Mutating a minibinder against a universal stress protein

The target is a universal stress protein from Nitrosopumilales, or possibly one domain of it. The site spans several helices and neighboring loops, with a mixture of hydrophobic, polar and charged side chains.

Target sequence: MQKNVRIKNILVPLDGSKNSVRGLTHAIDLAKQNNATILGIHVMPTFFLHSTWRPSNLKEEMLKIAKRIMKSARKHTEKEDIIFKEKILCGFPGSDIVKFANNKRNNVGTIVIGAKSKGVSNFVFGSVSNYVLNKTKVPVLVV

Starting 63-residue minibinder: MSFDLTEKEKNILGFYAGLYRLYTAKQNGVSEEDQDKMLDELLNKYFDDDYSALKKEIKEILQ

This is the structural model for those sequences.
């Protein structure tokens, strides 16, 4: 029996892609094994907020999409009796994920990242995942 | 599992993910020529018609 051990949170970047689904799926398995909370994080890129080619309320649309991602992630996580907490930010995805993970107040012990495609030759990191791997001080599990 | 996103929502996310990739490439010193090629590939993926005005606007935003 472990006494007074602080169980660290599992951070999962969620961007709506198949890779982030893979990340969440494995994070759920890890959380069950360690009785950990999952922090789902989505960073809305803010540098595209002004444009003539976009819907007039792009920020609102992106927030609605982020909320749908989080609603789905919460549903699948809580179905497995794992606590899910969502974090939606505006900013720069790679750097803001690293900043969040490295902040000790967030108690992040592991970041779980889905890799590109299941194919053996297709373990290629996207720009966000590559940034996180190169800059974070927190262990990263690539799945 | 899936996130139950519509095709429009997936396209919005995919396009902005591509713009972020271009932004990071610029920050990492990728040549202007290669950035231009990346932008053309992105726009060709999501737009069937003339995107020259849109391309100009995006280049201004990413300066």
């Amino acid at each position: 029996m472990q006494k007074n051990v602080r169980i660290k949170n599992i951070l999962v970047p969620l961007d709506g892609s198949k890779n982030s689904v893979r990340g969440l799926t494995h994070a759920i398995d890890l959380a069950k094994q360690n009785n950990a909370t999952i922090l789902g994080i989505h960073v809305m890129p803010t540098f595209f907020l002004h444009s003539t080619w976009r819907p007039s309320n792009l920020k609102e649309e992106m927030l609605k999409i982020a909320k749908r991602i989080m609603k789905s992630a919460r549903k699948h996580t809580e179905k497995e009796d794992i606590i899910f907490k969502e974090k939606i930010l505006c900013g720069f995805p790679g750097s803001d994920i690293v900043k969040f993970a490295n902040n000790k107040r967030n108690n992040v012990g592991t970041i779980v990242i889905g890799a590109k495609s299941k194919g053996v030759s297709n373990f290629v990191f996207g720009s966000v995942s590559n940034y996180v791997l190169n800059k974070t001080k927190v262990p990263v599990l690539v799945v | 599992m899936s996130f139950d996103l519509t095709e429009k929502e997936k396209n919005i996310l995919g396009f902005y993910a591509g713009l972020y990739r271009l932004y990071t490439a610029k920050q990492n010193g990728v040549s202007e020529e290669d950035q231009d090629k990346m932008l053309d590939e992105l726009l060709n993926k999501y737009f069937d018609d003339d995107y020259s005005a849109l391309k100009k606007e995006i280049k201004e935003i990413l300066q």

All structures and outcomes here are computed predictions, untested by experiment. Each round mutates the working design, meaning the best binder so far.

1. Q: Binder Leu5, in the opening loop, rests against target Gly16 and Ile69. Does the Leu5 to Glu variant lose predicted affinity? A: Yes, predicted affinity is lost, and Leu5 stays. The variant cannot be placed reliably on the target. A carboxylate probably pays too much to shed its water beside this nonpolar patch.

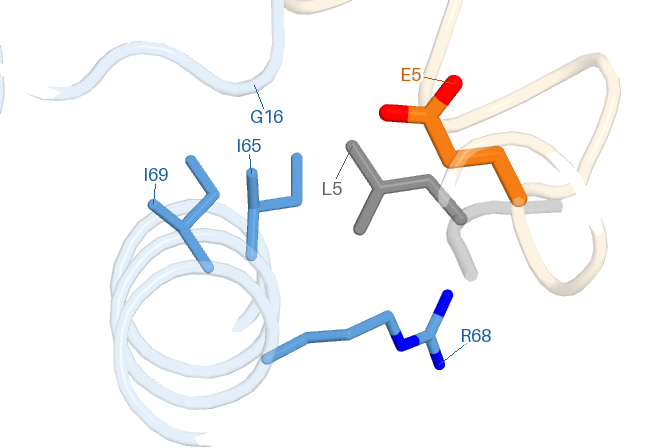
Leu5 to Glu, with the old side chain gray, the new one orange, and target Gly16, Ile65, Arg68 and Ile69 blue. These views use one predicted model apiece and draw its polar contacts as dashes; the discussion ignores those that don't recur across predictions.

2. Q: Binder Glu57, in helix 3, hydrogen-bonds to target Ser51 and the Thr52 backbone and touches Trp53. How would you describe the impact of Glu57 to Gln on predicted binding? A: Negligible, most likely, so the mutation is not kept. Gln touches and hydrogen-bonds to target Trp53, perhaps an even trade of polar contacts.

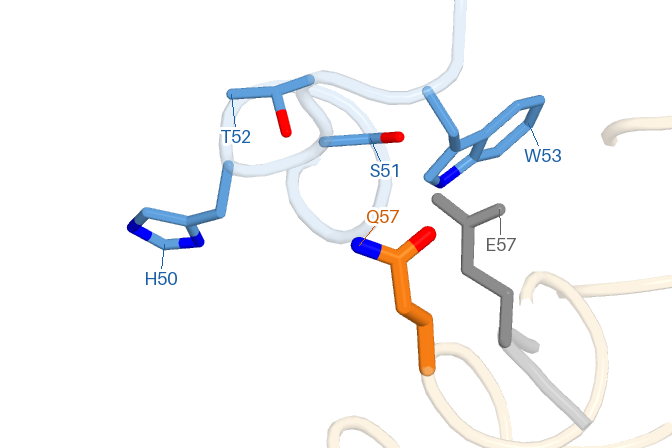
Glu57 to Gln beside target Ser51, Thr52 and Trp53.

3. Q: Binder Leu13, in helix 1, touches target Ile65, while binder Glu57 meets the target's Ser51 to Trp53 stretch. How is predicted binding affected by Leu13 to Val with Glu57 to Thr? A: Negatively, and both are dropped. No dependable binding arrangement emerges. Both replacements are shorter and beta-branched, which may cost reach and helix stability, but either could be responsible.

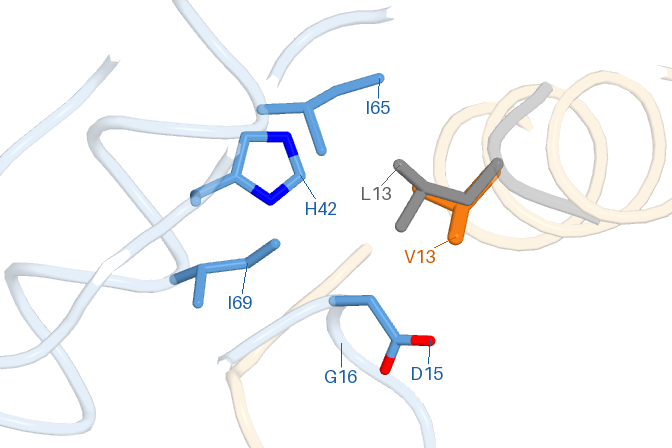
Leu13 to Val near target Asp15, Ile65 and Ile69.

4. Q: In binder helix 1, Lys8 forms a salt bridge with target Glu61, and Arg21 grazes target Ser127. Rank Lys8 to Arg plus Arg21 to Glu against the working design: which is predicted to bind more strongly? A: The variant appears stronger, and both mutations carry forward. Arg8 keeps the bridge, Glu21 settles against target Ser127, and binder Thr24 hydrogen-bonds to that serine, although binder Tyr20 leaves target Phe92. A closer fit at the serine may help, but neither mutation can be credited alone.

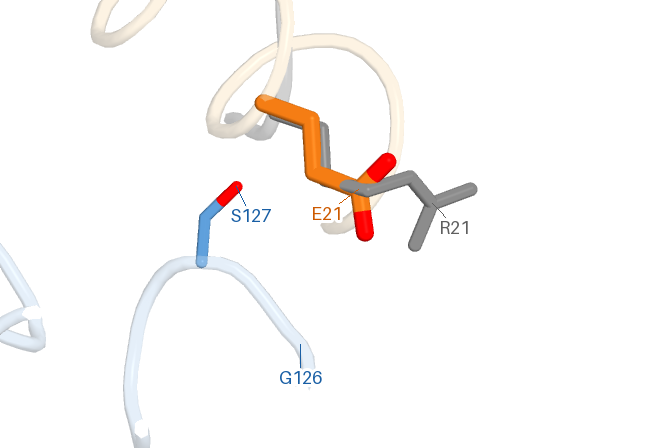
Arg21 to Glu beside target Gly126 and Ser127.

5. Q: Binder Ile61, in helix 3, lies against target Phe48 and Ser51. What change in predicted affinity results from Ile61 to Ala? A: Predicted affinity holds steady, and Ile61 stays. Ala only brushes target Phe48, suggesting that the lost packing contributes little.

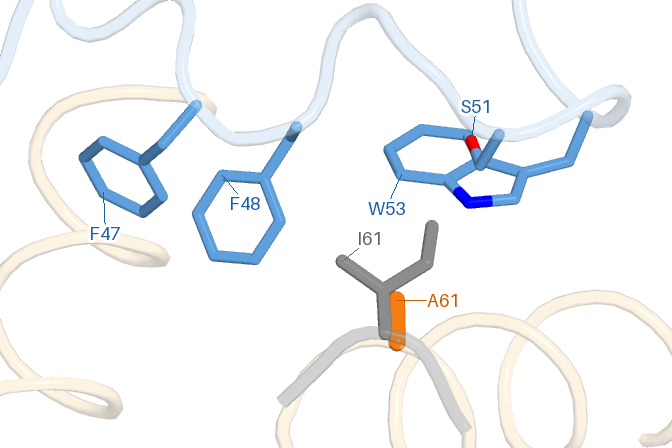
Ile61 to Ala near target Phe48, Ser51 and Trp53.

6. Q: Binder Ser2, in the opening loop, hydrogen-bonds through its backbone to target Ser72. Does the Ser2 to Asn variant lose predicted affinity? A: No, predicted affinity is preserved, and the working design is unchanged. Asn makes the same bond, presumably because that bond does not involve the side chain.

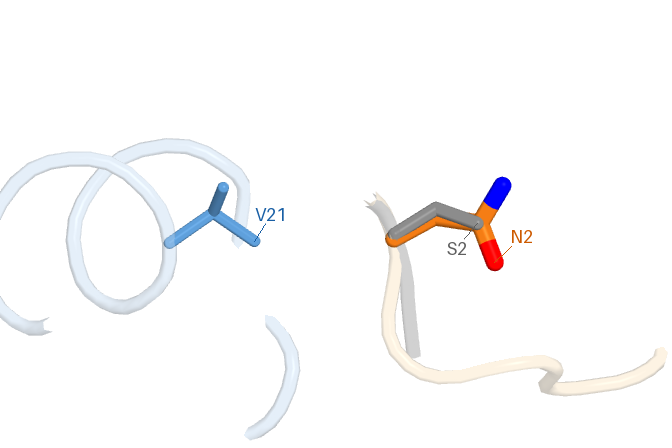
Ser2 to Asn near target Val21.

7. Q: In binder helix 1, Glu9 touches target Ile65 and forms a salt bridge with Arg68. Binder Tyr20 contacts target Phe47, Pro93, Ser127 and Val128 and hydrogen-bonds to the Gly94 backbone. What is the impact of Glu9 to Phe with Tyr20 to Ser on predicted binding? A: Strongly negative, most likely, and neither is kept. The complex cannot be modelled with confidence. Losing a charge pair or a well-surrounded ring could each be costly, and this round does not separate them.

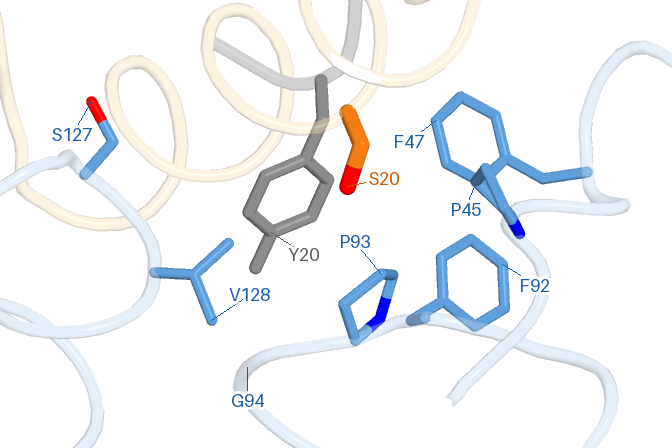
Tyr20 to Ser among target Phe47, Pro93, Gly94 and Val128.

8. Q: Binder Leu54, in helix 3, leans on target Trp53. How is predicted binding affected by Leu54 to Ala? A: It isn't, really, so Leu54 remains. Ala still reaches the tryptophan, so the extra bulk seems dispensable.

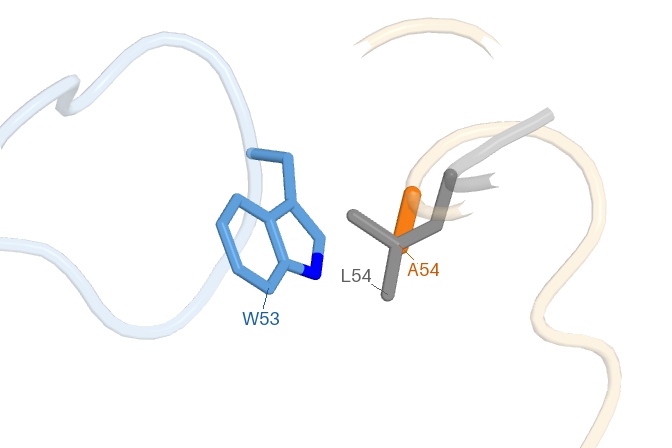
Leu54 to Ala beside target Trp53.

9. Q: Binder Phe3, in the opening loop, nestles among target Gly16, Ser20, Val21 and Ile69. Which is predicted to bind more strongly, the Phe3 to Leu variant or the working design? A: The working design, which keeps Phe3. Leu reaches only target Gly16 and Ile69. Binder Met1 also loses target Thr25 and binder Leu5 loses target Ile69, though binder Tyr16 gains target Pro45. The broad ring probably fills this hollow better and steadies the loop.

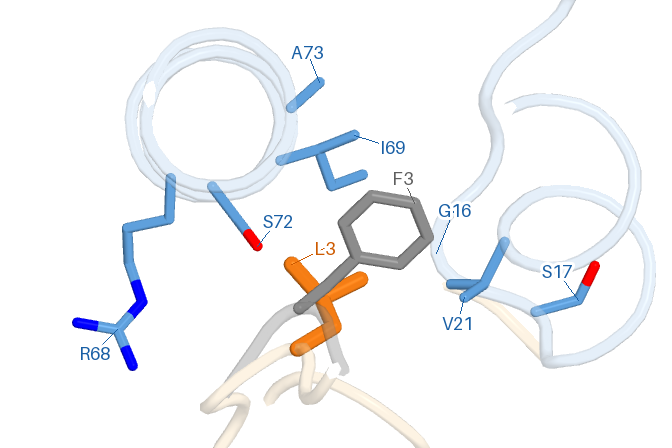
Phe3 to Leu among target Gly16, Val21, Ile69 and Ser72.

10. Q: Binder Arg8 pairs with target Glu61, and binder Glu57 now hydrogen-bonds to target Ser51, Thr52 and the Trp53 backbone. How does predicted affinity change with Arg8 to Ala and Glu57 to Ala? A: It falls, and both are discarded. Ala8 has no lasting contact, and Ala57 merely touches target Trp53. Binder Ile12, Thr24 and Leu62 lose contacts too. The missing salt bridge, the missing hydrogen bonds or both may be responsible.

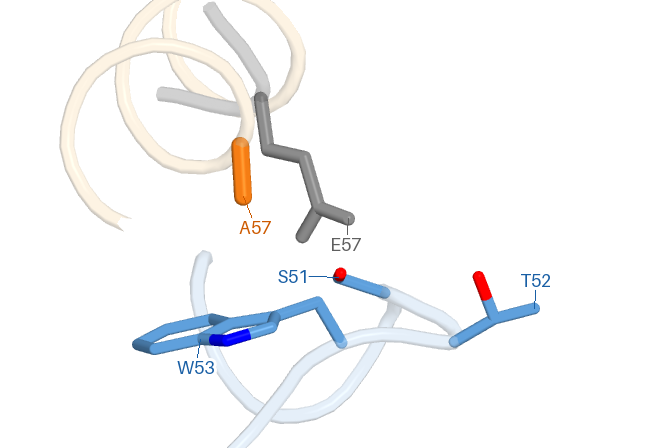
Glu57 to Ala beside target Ser51, Thr52 and Trp53.

11. Q: Binder Leu5 now lies against target Arg68 and Ile69. Does the Leu5 to Glu variant lose predicted affinity in this setting? A: Yes, a great deal, so Leu5 stays. Again the binder finds no reliable placement. Even with the target's arginine nearby, a negative charge seems unable to replace hydrophobic packing.

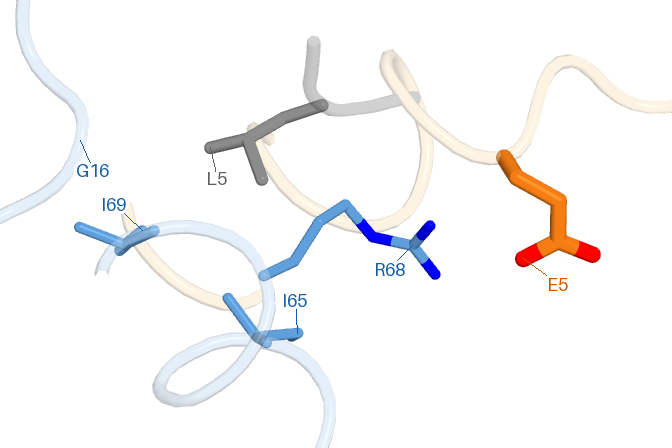
Leu5 to Glu, laid onto the earlier design's pose, near target Gly16, Arg68 and Ile69.

12. Q: The binder's own Phe47, in a loop, has no persistent target contact. How would you describe the impact of Phe47 to Tyr on predicted binding? A: Negligible, most likely, and it is not adopted. Tyr makes no lasting contact either, so its hydroxyl apparently finds no partner on the target.

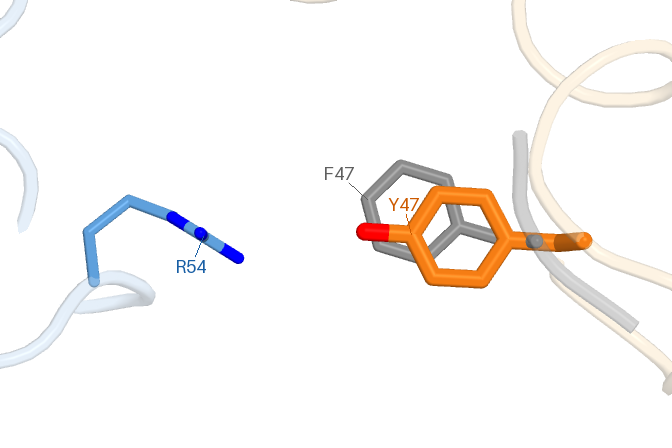
Binder Phe47 to Tyr near target Arg54.

13. Q: Binder Phe15, in helix 1, sits against target Trp53. How is predicted binding affected by Phe15 to Tyr? A: Positively, and Tyr15 joins the working design. It only skims the tryptophan, but binder helix 2 gains contacts: Glu41 meets target Val124, and the backbones of binder Asn44 and Lys45 hydrogen-bond to target Lys18. Binder Ile12, Tyr20 and Tyr23 give up contacts with target Glu61, Gly94 and Phe92, respectively. The benefit may come from a shift in how the whole binder sits.

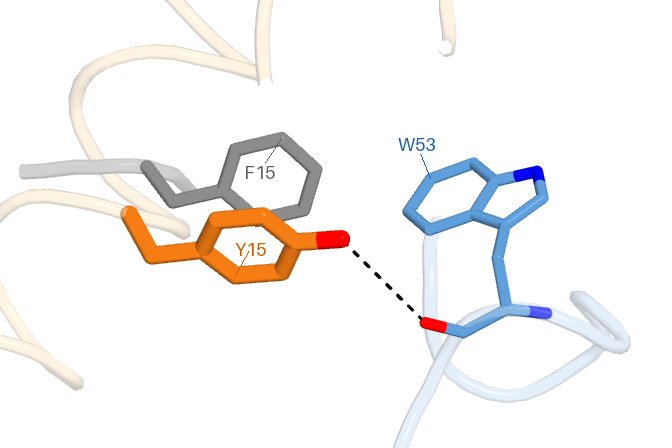
Phe15 to Tyr beside target Trp53.

14. Q: Binder Glu57 now has no stable contact with the target. Rank Glu57 to Gln against the working design: which is predicted to bind more strongly? A: The variant appears stronger, and Gln57 carries forward. It too lacks a stable contact, while binder Thr24 goes from touching target Ser127 to hydrogen-bonding with it. Local contacts do not explain the gain, but comparison with round 2 suggests that a mutation's value depends on the rest of the design.

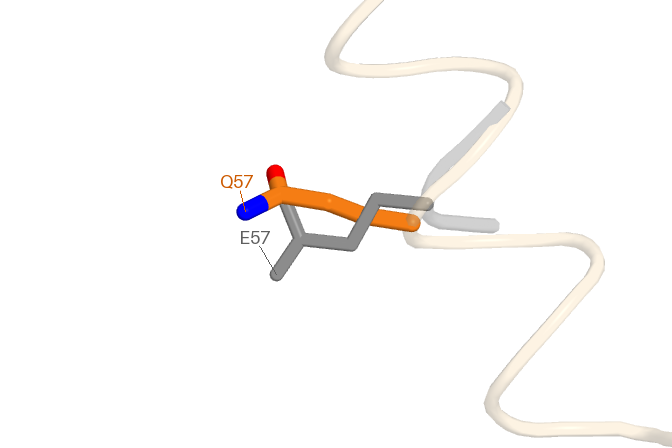
Glu57 to Gln, with no target residue close enough to draw.

15. Q: Binder Met1 touches target Val21, Thr25 and His76, and binder Leu13 touches target Ile65 and Ile69. What change in predicted affinity results from Met1 to Phe with Leu13 to Asn? A: It falls sharply, and neither is kept. Phe1 trades target Thr25 for Leu24, while Asn13 leaves target Ile69 and hydrogen-bonds to the Asp15 backbone. Despite some new packing elsewhere, binder Ser2, Glu41 and Asn44 lose contacts. A polar amide may suit this oily surface poorly, or the rigid ring may displace the opening loop.

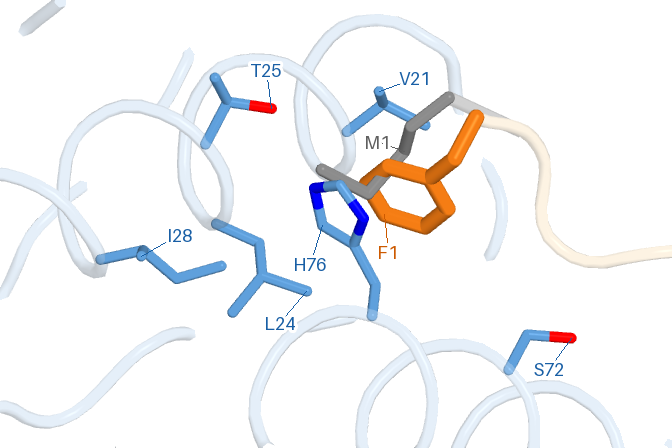
Met1 to Phe among target Val21, Leu24, Thr25 and His76.

16. Q: Binder Tyr16, in helix 1, contacts target Leu58 and Met62. Does the Tyr16 to Val variant lose predicted affinity? A: No, it gains predicted affinity, and Val16 is adopted. Val keeps those partners and adds target Pro45 and Leu49, although binder Thr24 loses its hydrogen bond to target Ser127. A compact nonpolar side chain probably seats more snugly in this hydrophobic pocket.

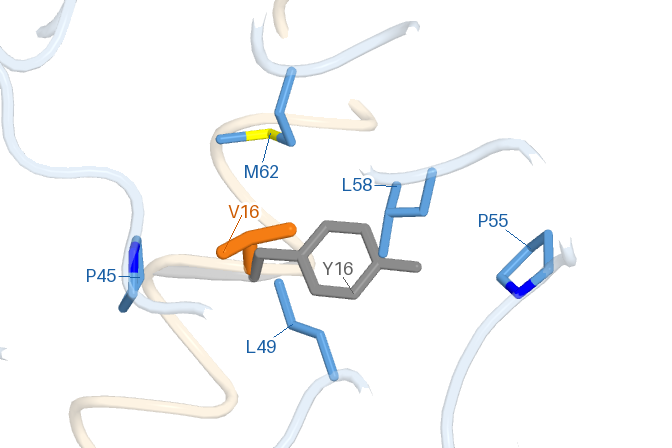
Tyr16 to Val among target Pro45, Leu49, Leu58 and Met62.

17. Q: Binder Ile12, in helix 1, rests on target Glu61 and Ile65. What is the impact of Ile12 to Tyr on predicted binding? A: Strongly negative, most likely, so Ile12 stays. Tyr reaches target Trp53, Leu58, Met62 and Ile65, but binder Val16 loses target Leu58, and binder Leu62 moves from target Trp53 to target Phe47. The ring may act as a wedge, making contacts at its neighbors' expense.

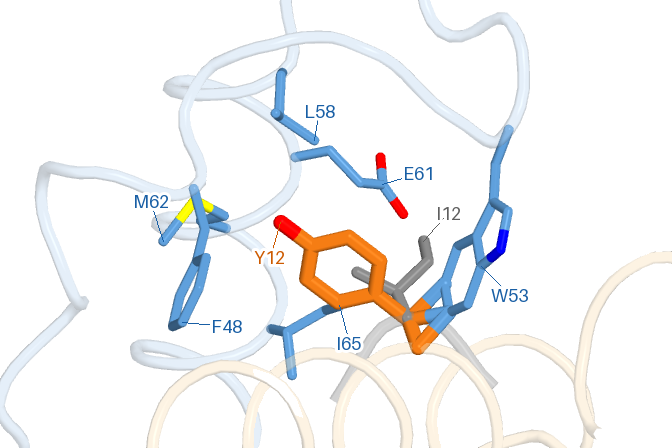
Ile12 to Tyr among target Trp53, Leu58, Met62 and Ile65.

18. Q: Binder Ile12 touches target Glu61 and Ile65, and binder Tyr15 now hydrogen-bonds to the target's Trp53 backbone. How is predicted binding affected by Ile12 to Val with Tyr15 to Gly? A: Very negatively, and both are dropped. Val12 retains only target Ile65, and Gly15 has no lasting contact. Binder Val16 and Leu62 lose target Leu58 and Trp53, respectively. Reduced packing and glycine's tendency to loosen helices are both plausible causes.

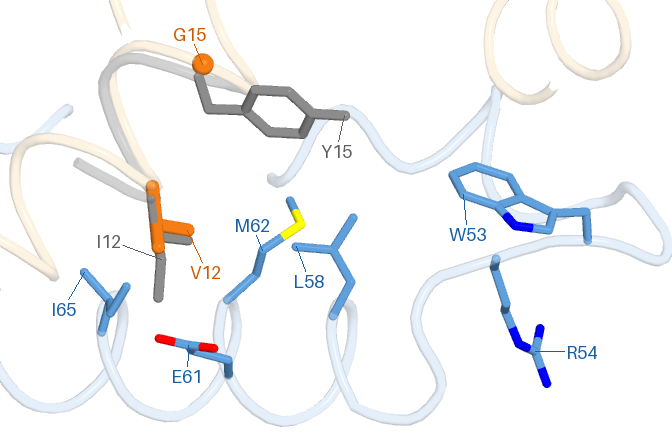
Ile12 to Val and Tyr15 to Gly near target Trp53, Leu58, Glu61 and Ile65.

19. Q: Binder Tyr46, in helix 2, lies along target Asp15, Gly16 and Ser17 and hydrogen-bonds to the Asp15 backbone. How does predicted affinity change with Tyr46 to Phe? A: It holds steady, and Tyr46 remains. Phe keeps the packing without the hydrogen bond, and binder Glu41 gains a salt bridge with target Lys116. Either the hydroxyl matters little or the new bridge may offset its loss.

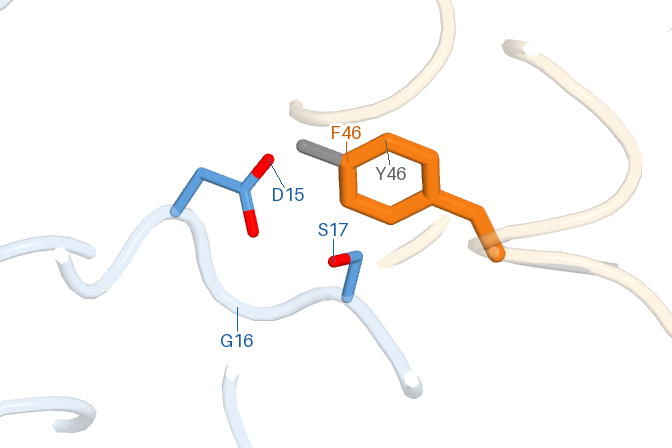
Tyr46 to Phe beside target Asp15, Gly16 and Ser17.

The best design comes from round 16 and is predicted to bind far better than the start. It carries Lys8 to Arg, Phe15 to Tyr, Tyr16 to Val, Arg21 to Glu and Glu57 to Gln.

Final sequence: MSFDLTEREKNILGYVAGLYELYTAKQNGVSEEDQDKMLDELLNKYFDDDYSALKKQIKEILQ

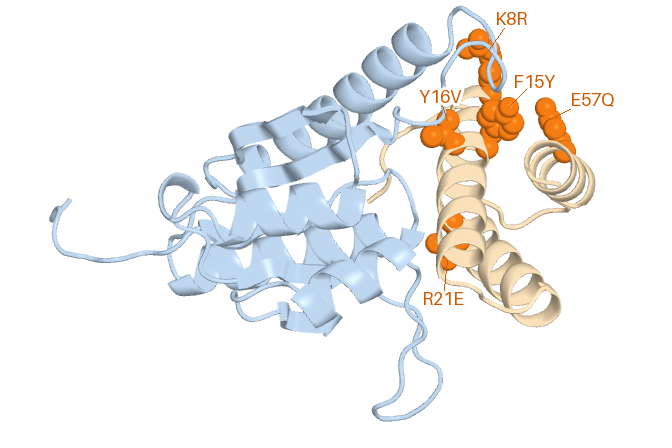
The final complex, with the target pale blue, the binder pale orange and side chains that differ from the start as orange spheres.

The predictions favor a binder whose opening loop and first helix lay well-sized hydrophobic side chains on the target. These are an aromatic ring at position 3 and leucine at 5 around target Ile69, isoleucine at 12 against target Ile65, and a compact valine at 16 in the pocket by target Leu58 and Met62. They also favor tyrosine at 15 and, once it is present, glutamine at 57.

Paired mutations give less certain support to binder Met1, Leu13 and Tyr20 for packing, and to binder Arg8, Glu9 and Glu21 as partners for target Glu61, Arg68 and Ser127, respectively. Binder positions 2, 46, 47, 54 and 61 tolerate the changes tried. The predictions argue against a negative charge at 5, leucine at 3 and a bulky ring at 12, and more tentatively against stripping out the first helix's salt bridges or the rings at 15 and 20.